# Mutating a nanobody against a cyclase

Target, a cyclase (possibly a single domain of it): MHSTLIVARMDPEASLDVARQFAAFDATEMPDRMGTRRRQLFAYRGLYFHLQDFDADNGGELIEEAKSDPRFVRISEDLKPFIQAYDPATWRSPADAMATRFYSWESST

Starting binder, a nanobody (VHH): DVQLQASGGGSVQAGGSLRLSCVASQNLFDNTFMGWYRQVPGSQRERVALIANDLTSYAGSVEGRFTISRDNAKNSIYLQMNNLKPEDSAVYYCRAYDNGAYWGQGTQVTVSS

A model of the two together, with the target as the first chain:
């Protein structure tokens, strides 16, 4: 299983609107197409955290293929007013919002 | 410490227009989330419009009739309200969010049929 963590800014008042957008997206076949098995959204003092767990590490191939789907495009556009770059001065691409994993441990059970 | 002052409310007939203004006591930059909210007594407050980095979002009930805008030189946001309906009657509040929430005092909008 492979996980990604996106970090950005969000007004806490927008959390329900963002959750509704993902709930609608997650009710489609898009999570299966992208290999997403679990999505969790967190807010803390104006920070937004998006944790995704995937079945396999495809190097992002499934995500890249899904980016042209109208549903992916639609949710990406609809979230823009709610989710802003953490540091707009250094942001150049979505990869700049991705947290660096520097430690990992899993139970062997 | 940021103070927000909302103005421009009043009474109008259905179909009319009003423009609300909200002035901040300090510069609010593009990375600040700003918006307009409204509340009818006895109901929960609802977000009407949001602006961040010139990207906007509207409640479905006002989309196409209301326009939020920002003038950074004047530390202000505006809400242009067109084709007003009696259900738009409420106290309107502006809000800014940066490292904490800041609320303006309400301004009453009353739309008569």
């Amino acid at each position: 299983m492979h996980s990604t963590l996106i970090v950005a800014r969000m007004d806490p008042e927008a959390s329900l609107d963002v959750a509704r957008q993902f709930a609608a997206f997650d009710a489609t076949e898009m999570p299966d197409r992208m290999g997403t098995r679990r999505r969790q959204l967190f807010a803390y003092r104006g920070l937004y955290f998006h944790l995704q767990d995937f079945d396999a590490d495809n190097g992002g191939e499934l995500i890249e293929e899904a980016k042209s789907d109208p549903r992916f495009v639609r949710i990406s556009e609809d979230l823009k007013p709610f989710i802003q770059a953490y540091d707009p001065a250094t942001w150049r691409s979505p990869a700049d919002a991705m947290a660096t994993r520097f430690y990992s441990w899993e139970s062997s059970t | 410490d940021v103070q927000l002052q909302a103005s421009g409310g009043g009474s109008v007939q259905a179909g009319g227009s009003l423009r609300l203004s909200c002035v901040a006591s300090q510069n609010l930059f593009d990375n600040t989330f700003m918006g307009w909210y409204r509340q009818v007594p006895g109901s929960q407050r609802e977000r009407v419009a949001l602006i961040a980095n010139d990207l906007t979002s509207y409640a479905g009930s006002v989309e196409g009739r209301f326009t939020i805008s920002r003038d950074n030189a004047k530390n202000s946001i505006y809400l242009q309200m067109n084709n007003l309906k009696p259900e738009d009657s409420a106290v309107y509040y502006c809000r800014a969010y940066d490292n904490g929430a800041y609320w303006g005092q309400g301004t009453q909008v009353t739309v008569s049929s």

The site on the target combines a stretch rich in charges (R9 to E13, with D17), a loop at R45 and G46, and a segment from K80 to P88 that includes the nonpolar P81 and F82. The binder meets it with its three variable loops, CDR1 to CDR3, and part of its framework. Numbering is sequential along each chain and follows no antibody scheme.

All structures and binding effects described here are computed predictions, not experimental measurements. Each mutant is made from the best design so far and compared with it.

## 1. Positions 30, 54 and 55

Changing D to T at position 30, D to S at position 54 and L to G at position 55 is predicted to be helpful. In CDR1, T30 grazes target Q84. In CDR2, S54 now rests against target K80, while G55 gives up most of the leucine's contact with target K80 and P81. Binder Y37 and N53 gain hydrogen bonds to target E13 and Q84, respectively. A smaller, more flexible CDR2 may settle more easily, although no mutation is isolated. All three are carried forward.

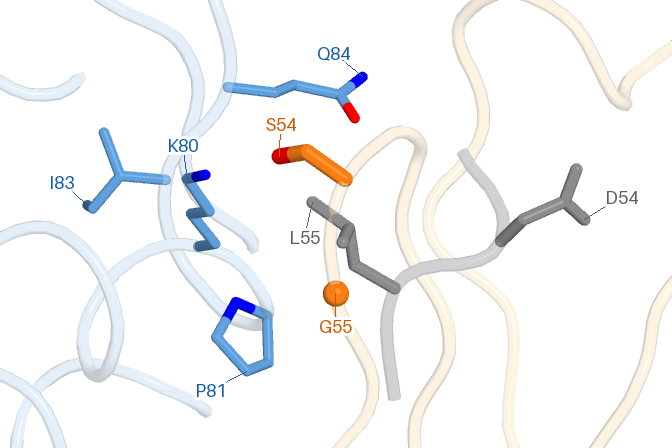
L to G at position 55 and D to S at position 54 near target K80, P81 and Q84, with old side chains gray, new ones orange and target residues blue. Only one of the repeated predictions is pictured each time, with dashes for its possible hydrogen bonds; some don't hold up in repeat predictions, and the text doesn't count them.

## 2. Position 97

Y to G at position 97 is predicted to be very harmful. The CDR3 tyrosine lies against target D11, P12 and G46 and hydrogen-bonds to the G46 backbone. The mutant cannot be placed reliably, which suggests that the ring helps anchor this loop.

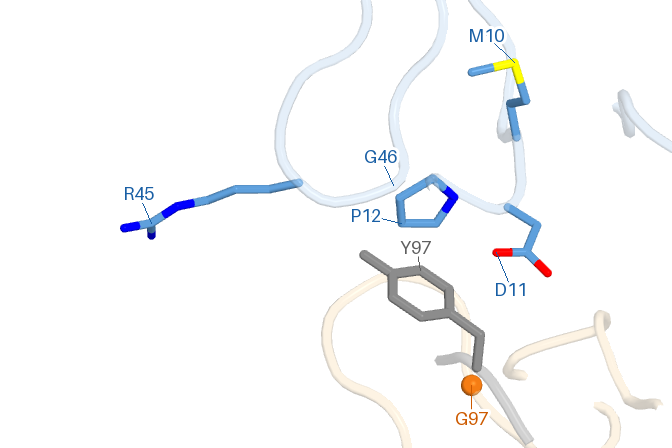
Y to G at position 97, with target D11, P12 and G46.

## 3. Positions 33, 55 and 99

Together, F to T at position 33, G to W at position 55 and N to Q at position 99 are predicted to be harmful. Binder F33 spans target R9 to D11, F82 and Q84, whereas T33 only hydrogen-bonds to D11 and touches F82. The binder shifts, with W55 reaching target D17, R20, Q21 and F82, and Q99 hydrogen-bonding to target R9, Q84 and A85. These new contacts apparently do not make up for the original fit.

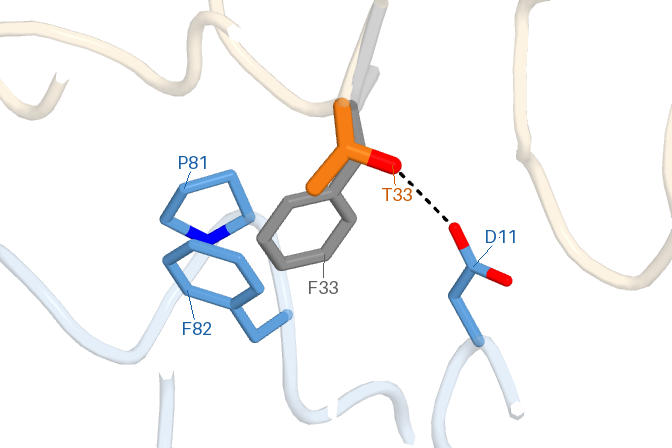
F to T at position 33, with target D11, P81 and F82 and the old binder laid onto the new pose.

## 4. Positions 52, 56 and 97

A to L at position 52, T to Y at position 56 and Y to A at position 97 give a mutant predicted to be very harmful to binding. No dependable pose emerges. Binder A52 sits against target P81, which T56 skims, so larger residues could crowd CDR2. Removing the Y97 ring might also suffice, given mutant 2.

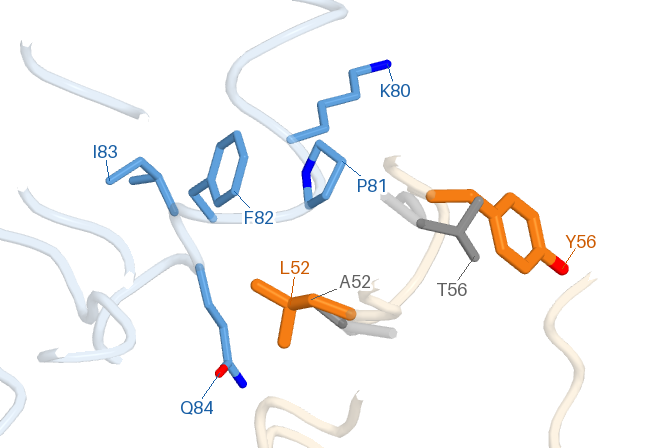
A to L at position 52 and T to Y at position 56, with target K80 to Q84.

## 5. Positions 54, 56 and 95

Combining S to Q at position 54, T to H at position 56 and R to Q at position 95 is predicted to be strongly harmful. The binding mode becomes uncertain. Binder R95 in CDR3 forms a salt bridge with target D11, which neutral glutamine cannot do. This is a plausible cause, though the CDR2 mutations beside target K80 and P81 may contribute.

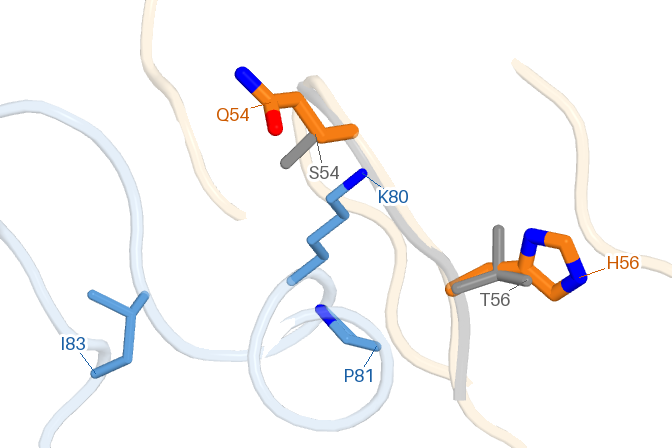
S to Q at position 54 and T to H at position 56, with target K80, P81 and I83.

## 6. Position 53

N to G at position 53 is predicted to be helpful, and it is kept. This CDR2 residue loses its hydrogen bond and most of its contact with target Q84. Binder N31, however, now leans on Q84 and gains hydrogen bonds to target R9 and the A85 backbone. Glycine may make room for CDR1, apparently outweighing a lost salt bridge between binder D98 and target R9.

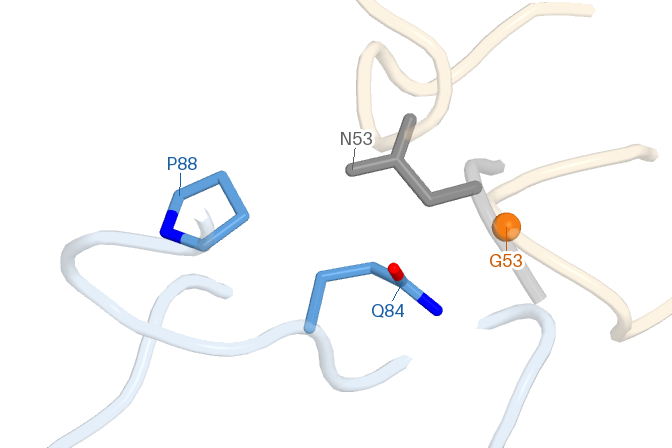
N to G at position 53, with target Q84 and P88.

## 7. Positions 31, 32 and 97

The set of N to R at position 31, T to R at position 32 and Y to D at position 97 is predicted to be severely harmful. Neither CDR1 arginine holds a stable contact, so N31's hydrogen bonds to target R9 and A85 disappear. Binder D97 still touches target P12 but places a negative charge beside target D11. Both lost bonds and repulsion are likely costs.

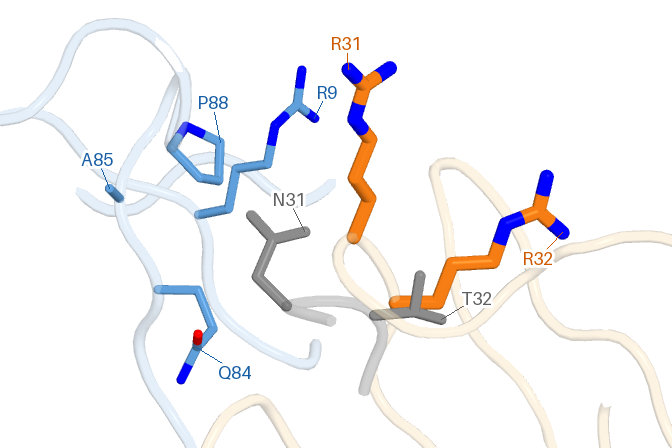
N to R at position 31 and T to R at position 32, with target R9, Q84, A85 and P88.

## 8. Positions 29, 98 and 101

Changing F to P at position 29, D to Y at position 98 and A to E at position 101 is predicted to be helpful. Neither P29 in CDR1 nor Y98 in CDR3 contacts the target consistently, and E101 lies near the similarly charged target E13. Binder R47 gains a hydrogen bond to the E13 backbone, while N31 loses its bonds to target R9. These contacts do not explain the improvement. All three mutations are carried forward.

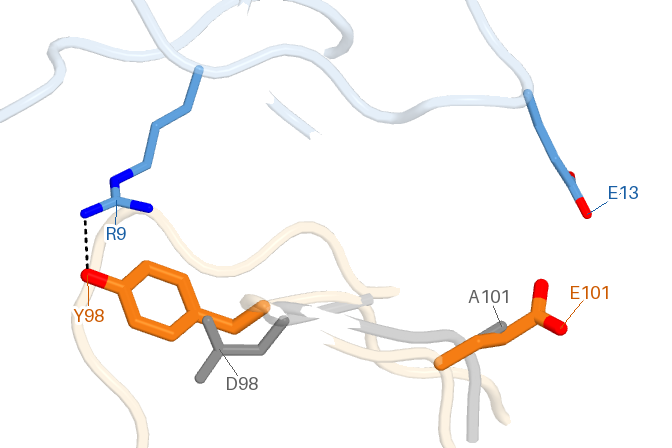
D to Y at position 98 and A to E at position 101, with target R9 and E13.

## 9. Positions 56, 57 and 95

With T to F at position 56, S to L at position 57 and R to N at position 95, the change is predicted to be very harmful. The model finds no reliable arrangement. Binder R95 by now pairs with both target D11 and E13, and asparagine lacks its charge and reach. Added bulk could also interfere where binder S57 meets target P81 and F82.

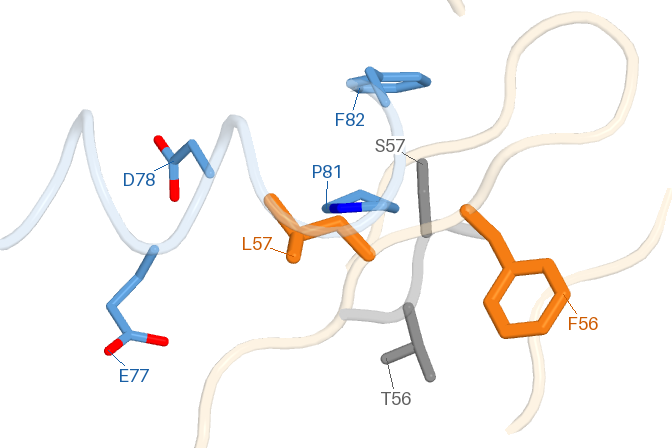
S to L at position 57 and T to F at position 56, with target D78, P81 and F82.

## 10. Positions 50, 95 and 98

L to G at position 50, R to K at position 95 and Y to W at position 98 are jointly predicted to be harmful. Binder K95 keeps the salt bridges to target D11 and E13, and W98 reaches target R9. G50, however, loses the leucine's hydrophobic contact with target F82. That gap in CDR2 may account for part of the decline.

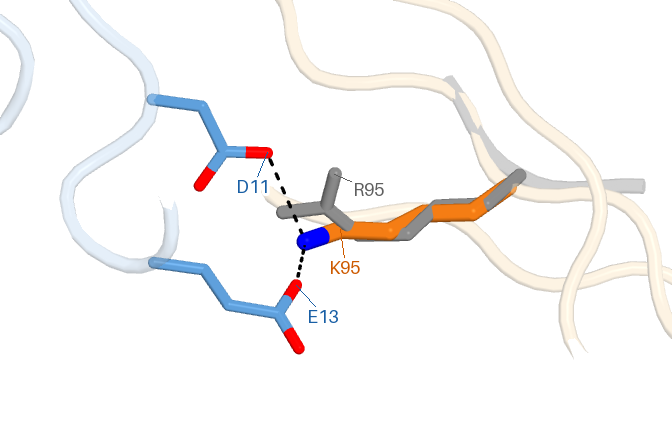
R to K at position 95, with target D11 and E13.

## 11. Positions 33, 50 and 98

The mutant with F to R at position 33, L to I at position 50 and Y to H at position 98 is predicted to be harmful to binding. Binder R33 forms salt bridges with target D11 and E13 but loses much of the ring's coverage of target P81 to Q84. I50 no longer rests on target F82, and H98 makes no lasting contact. Extra charge pairing seems a poor exchange for nonpolar packing here.

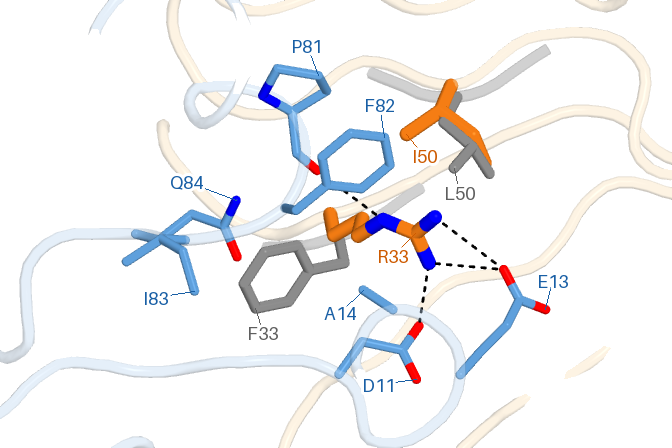
F to R at position 33 and L to I at position 50, with target D11, E13, P81 and F82.

## 12. Positions 31, 33 and 95

Introducing N to E at position 31, F to Y at position 33 and R to L at position 95 is predicted to be severely harmful. The pose is too uncertain to read. Leucine cannot pair with target D11 and E13, tyrosine adds a hydroxyl to a closely surrounded ring, and glutamate changes the residue bonding to the target A85 backbone. Their separate effects remain unresolved.

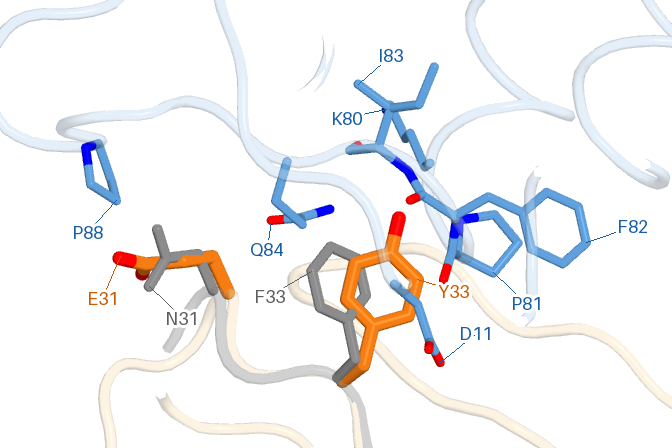
F to Y at position 33 and N to E at position 31, laid onto the earlier design's pose, with target D11, F82, Q84 and P88.

## 13. Position 33

On its own, F to I at position 33 is predicted to be very harmful. Isoleucine retains target M10, D11 and Q84 but loses R9 and P81 to I83. Binder R47 and A52 also lose hydrogen bonds. Hydrophobicity alone thus seems insufficient, and the broad, flat ring probably serves to join both sides of the site.

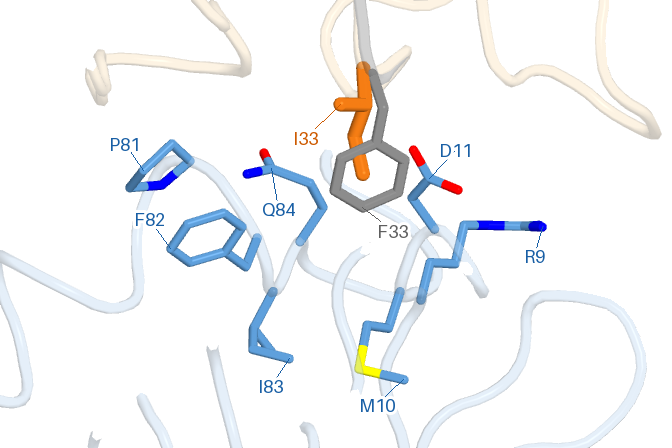
F to I at position 33, with target R9 to D11 and P81 to Q84.

## 14. Positions 56, 97 and 98

T to Y at position 56, Y to L at position 97 and Y to R at position 98 are predicted to be harmful in combination. Binder Y56, like the threonine, only brushes target P81. L97 touches target D11 in place of P12 and G46, and R98 lies against the likewise positive target R9. The altered packing and the repulsion may both count against it.

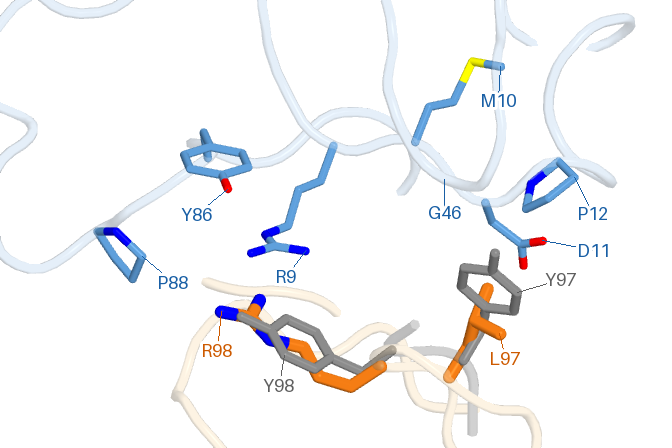
Y to L at position 97 and Y to R at position 98, with target R9, D11, P12 and G46.

## 15. Position 95

R to H at position 95 is predicted to be strongly harmful. Histidine still touches target E13, but the salt bridges to D11 and E13 vanish, as does binder Y37's hydrogen bond to E13. Because histidine is shorter and mostly neutral, this single mutation points to a need for a long, positive side chain.

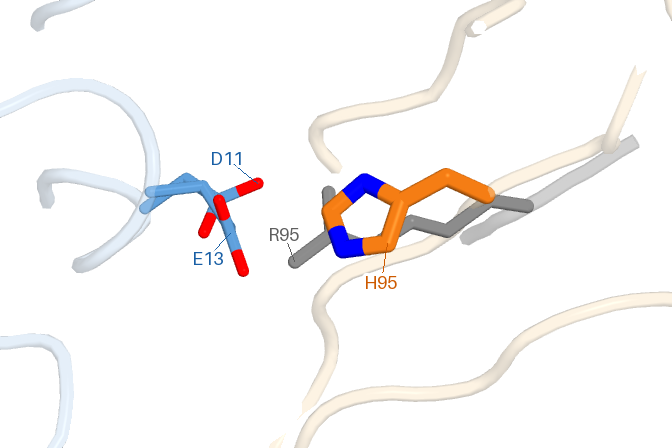
R to H at position 95, with target D11 and E13.

## 16. Positions 57, 95 and 97

Changing S to N at position 57, R to K at position 95 and Y to G at position 97 is predicted to be harmful. Binder N57 stays against target P81 and F82, and K95 preserves the salt bridges. G97 loses target P12 and G46, but binder N99 now meets target R45 and G46. This partial replacement may explain why the penalty is milder than in mutant 2, although the parent designs also differ.

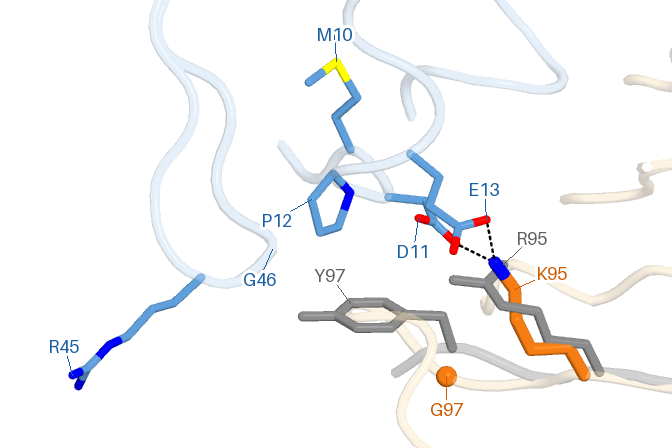
R to K at position 95 and Y to G at position 97, with target D11, P12, E13 and G46.

## 17. Position 53

G to R at position 53 is predicted to be very harmful. Arginine reaches target P88 and makes a backbone hydrogen bond with target Q84. Meanwhile, binder N31 loses its packing against Q84 and its bond to target A85, and binder F33 loses target P81. As with the original asparagine, a side chain here seems to compete with CDR1.

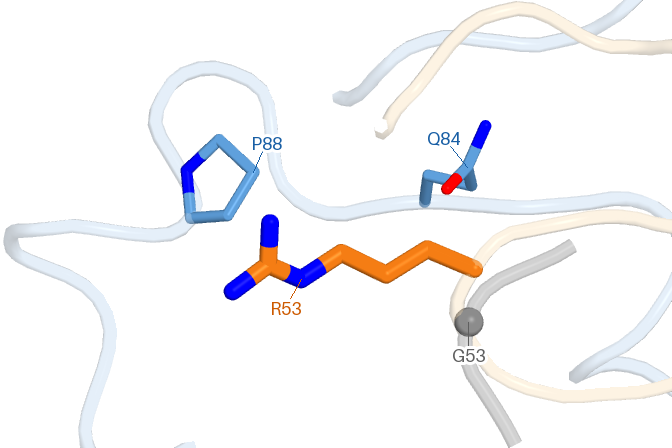
G to R at position 53, with target Q84 and P88.

## The resulting design

Mutant 8 is the best overall. It has a confidently modelled interface and is predicted to bind far better than the start. It carries P29, T30, G53, S54, G55, Y98 and E101, from mutants 1, 6 and 8.

Final sequence: DVQLQASGGGSVQAGGSLRLSCVASQNLPTNTFMGWYRQVPGSQRERVALIAGSGTSYAGSVEGRFTISRDNAKNSIYLQMNNLKPEDSAVYYCRAYYNGEYWGQGTQVTVSS

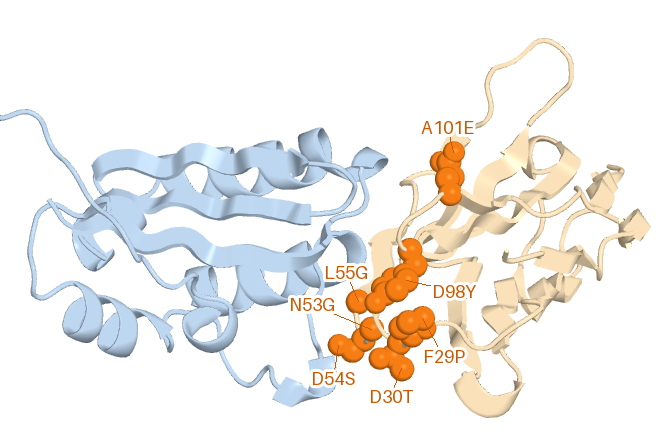
The whole final complex, with the target pale blue, the binder pale orange and side chains that differ from the start as orange spheres.

## What the target wants from a binder

The predictions favor phenylalanine at binder position 33, spanning target R9 to D11 and P81 to Q84, and arginine at 95, pairing with target D11 and E13. Lysine keeps those salt bridges but appears only in mutants that fare worse. Tyrosine is favored at 97, against target P12 and G46, and glycine at 53, where it appears to leave binder N31 room beside target Q84 and A85.

In supporting roles, binder L50, A52 and S57 cover target P81 and F82, while framework Y37 and R47 make polar contacts with target E13 and, for R47, D17.

The predictions argue against removing the ring at 33 or 97, neutralizing 95 or enlarging 53. Evidence against bulk elsewhere in CDR2, or like charges beside target R9 and D11, is weaker because it comes from combined mutations. New contacts generally do not pay off when they come at the expense of the central ones.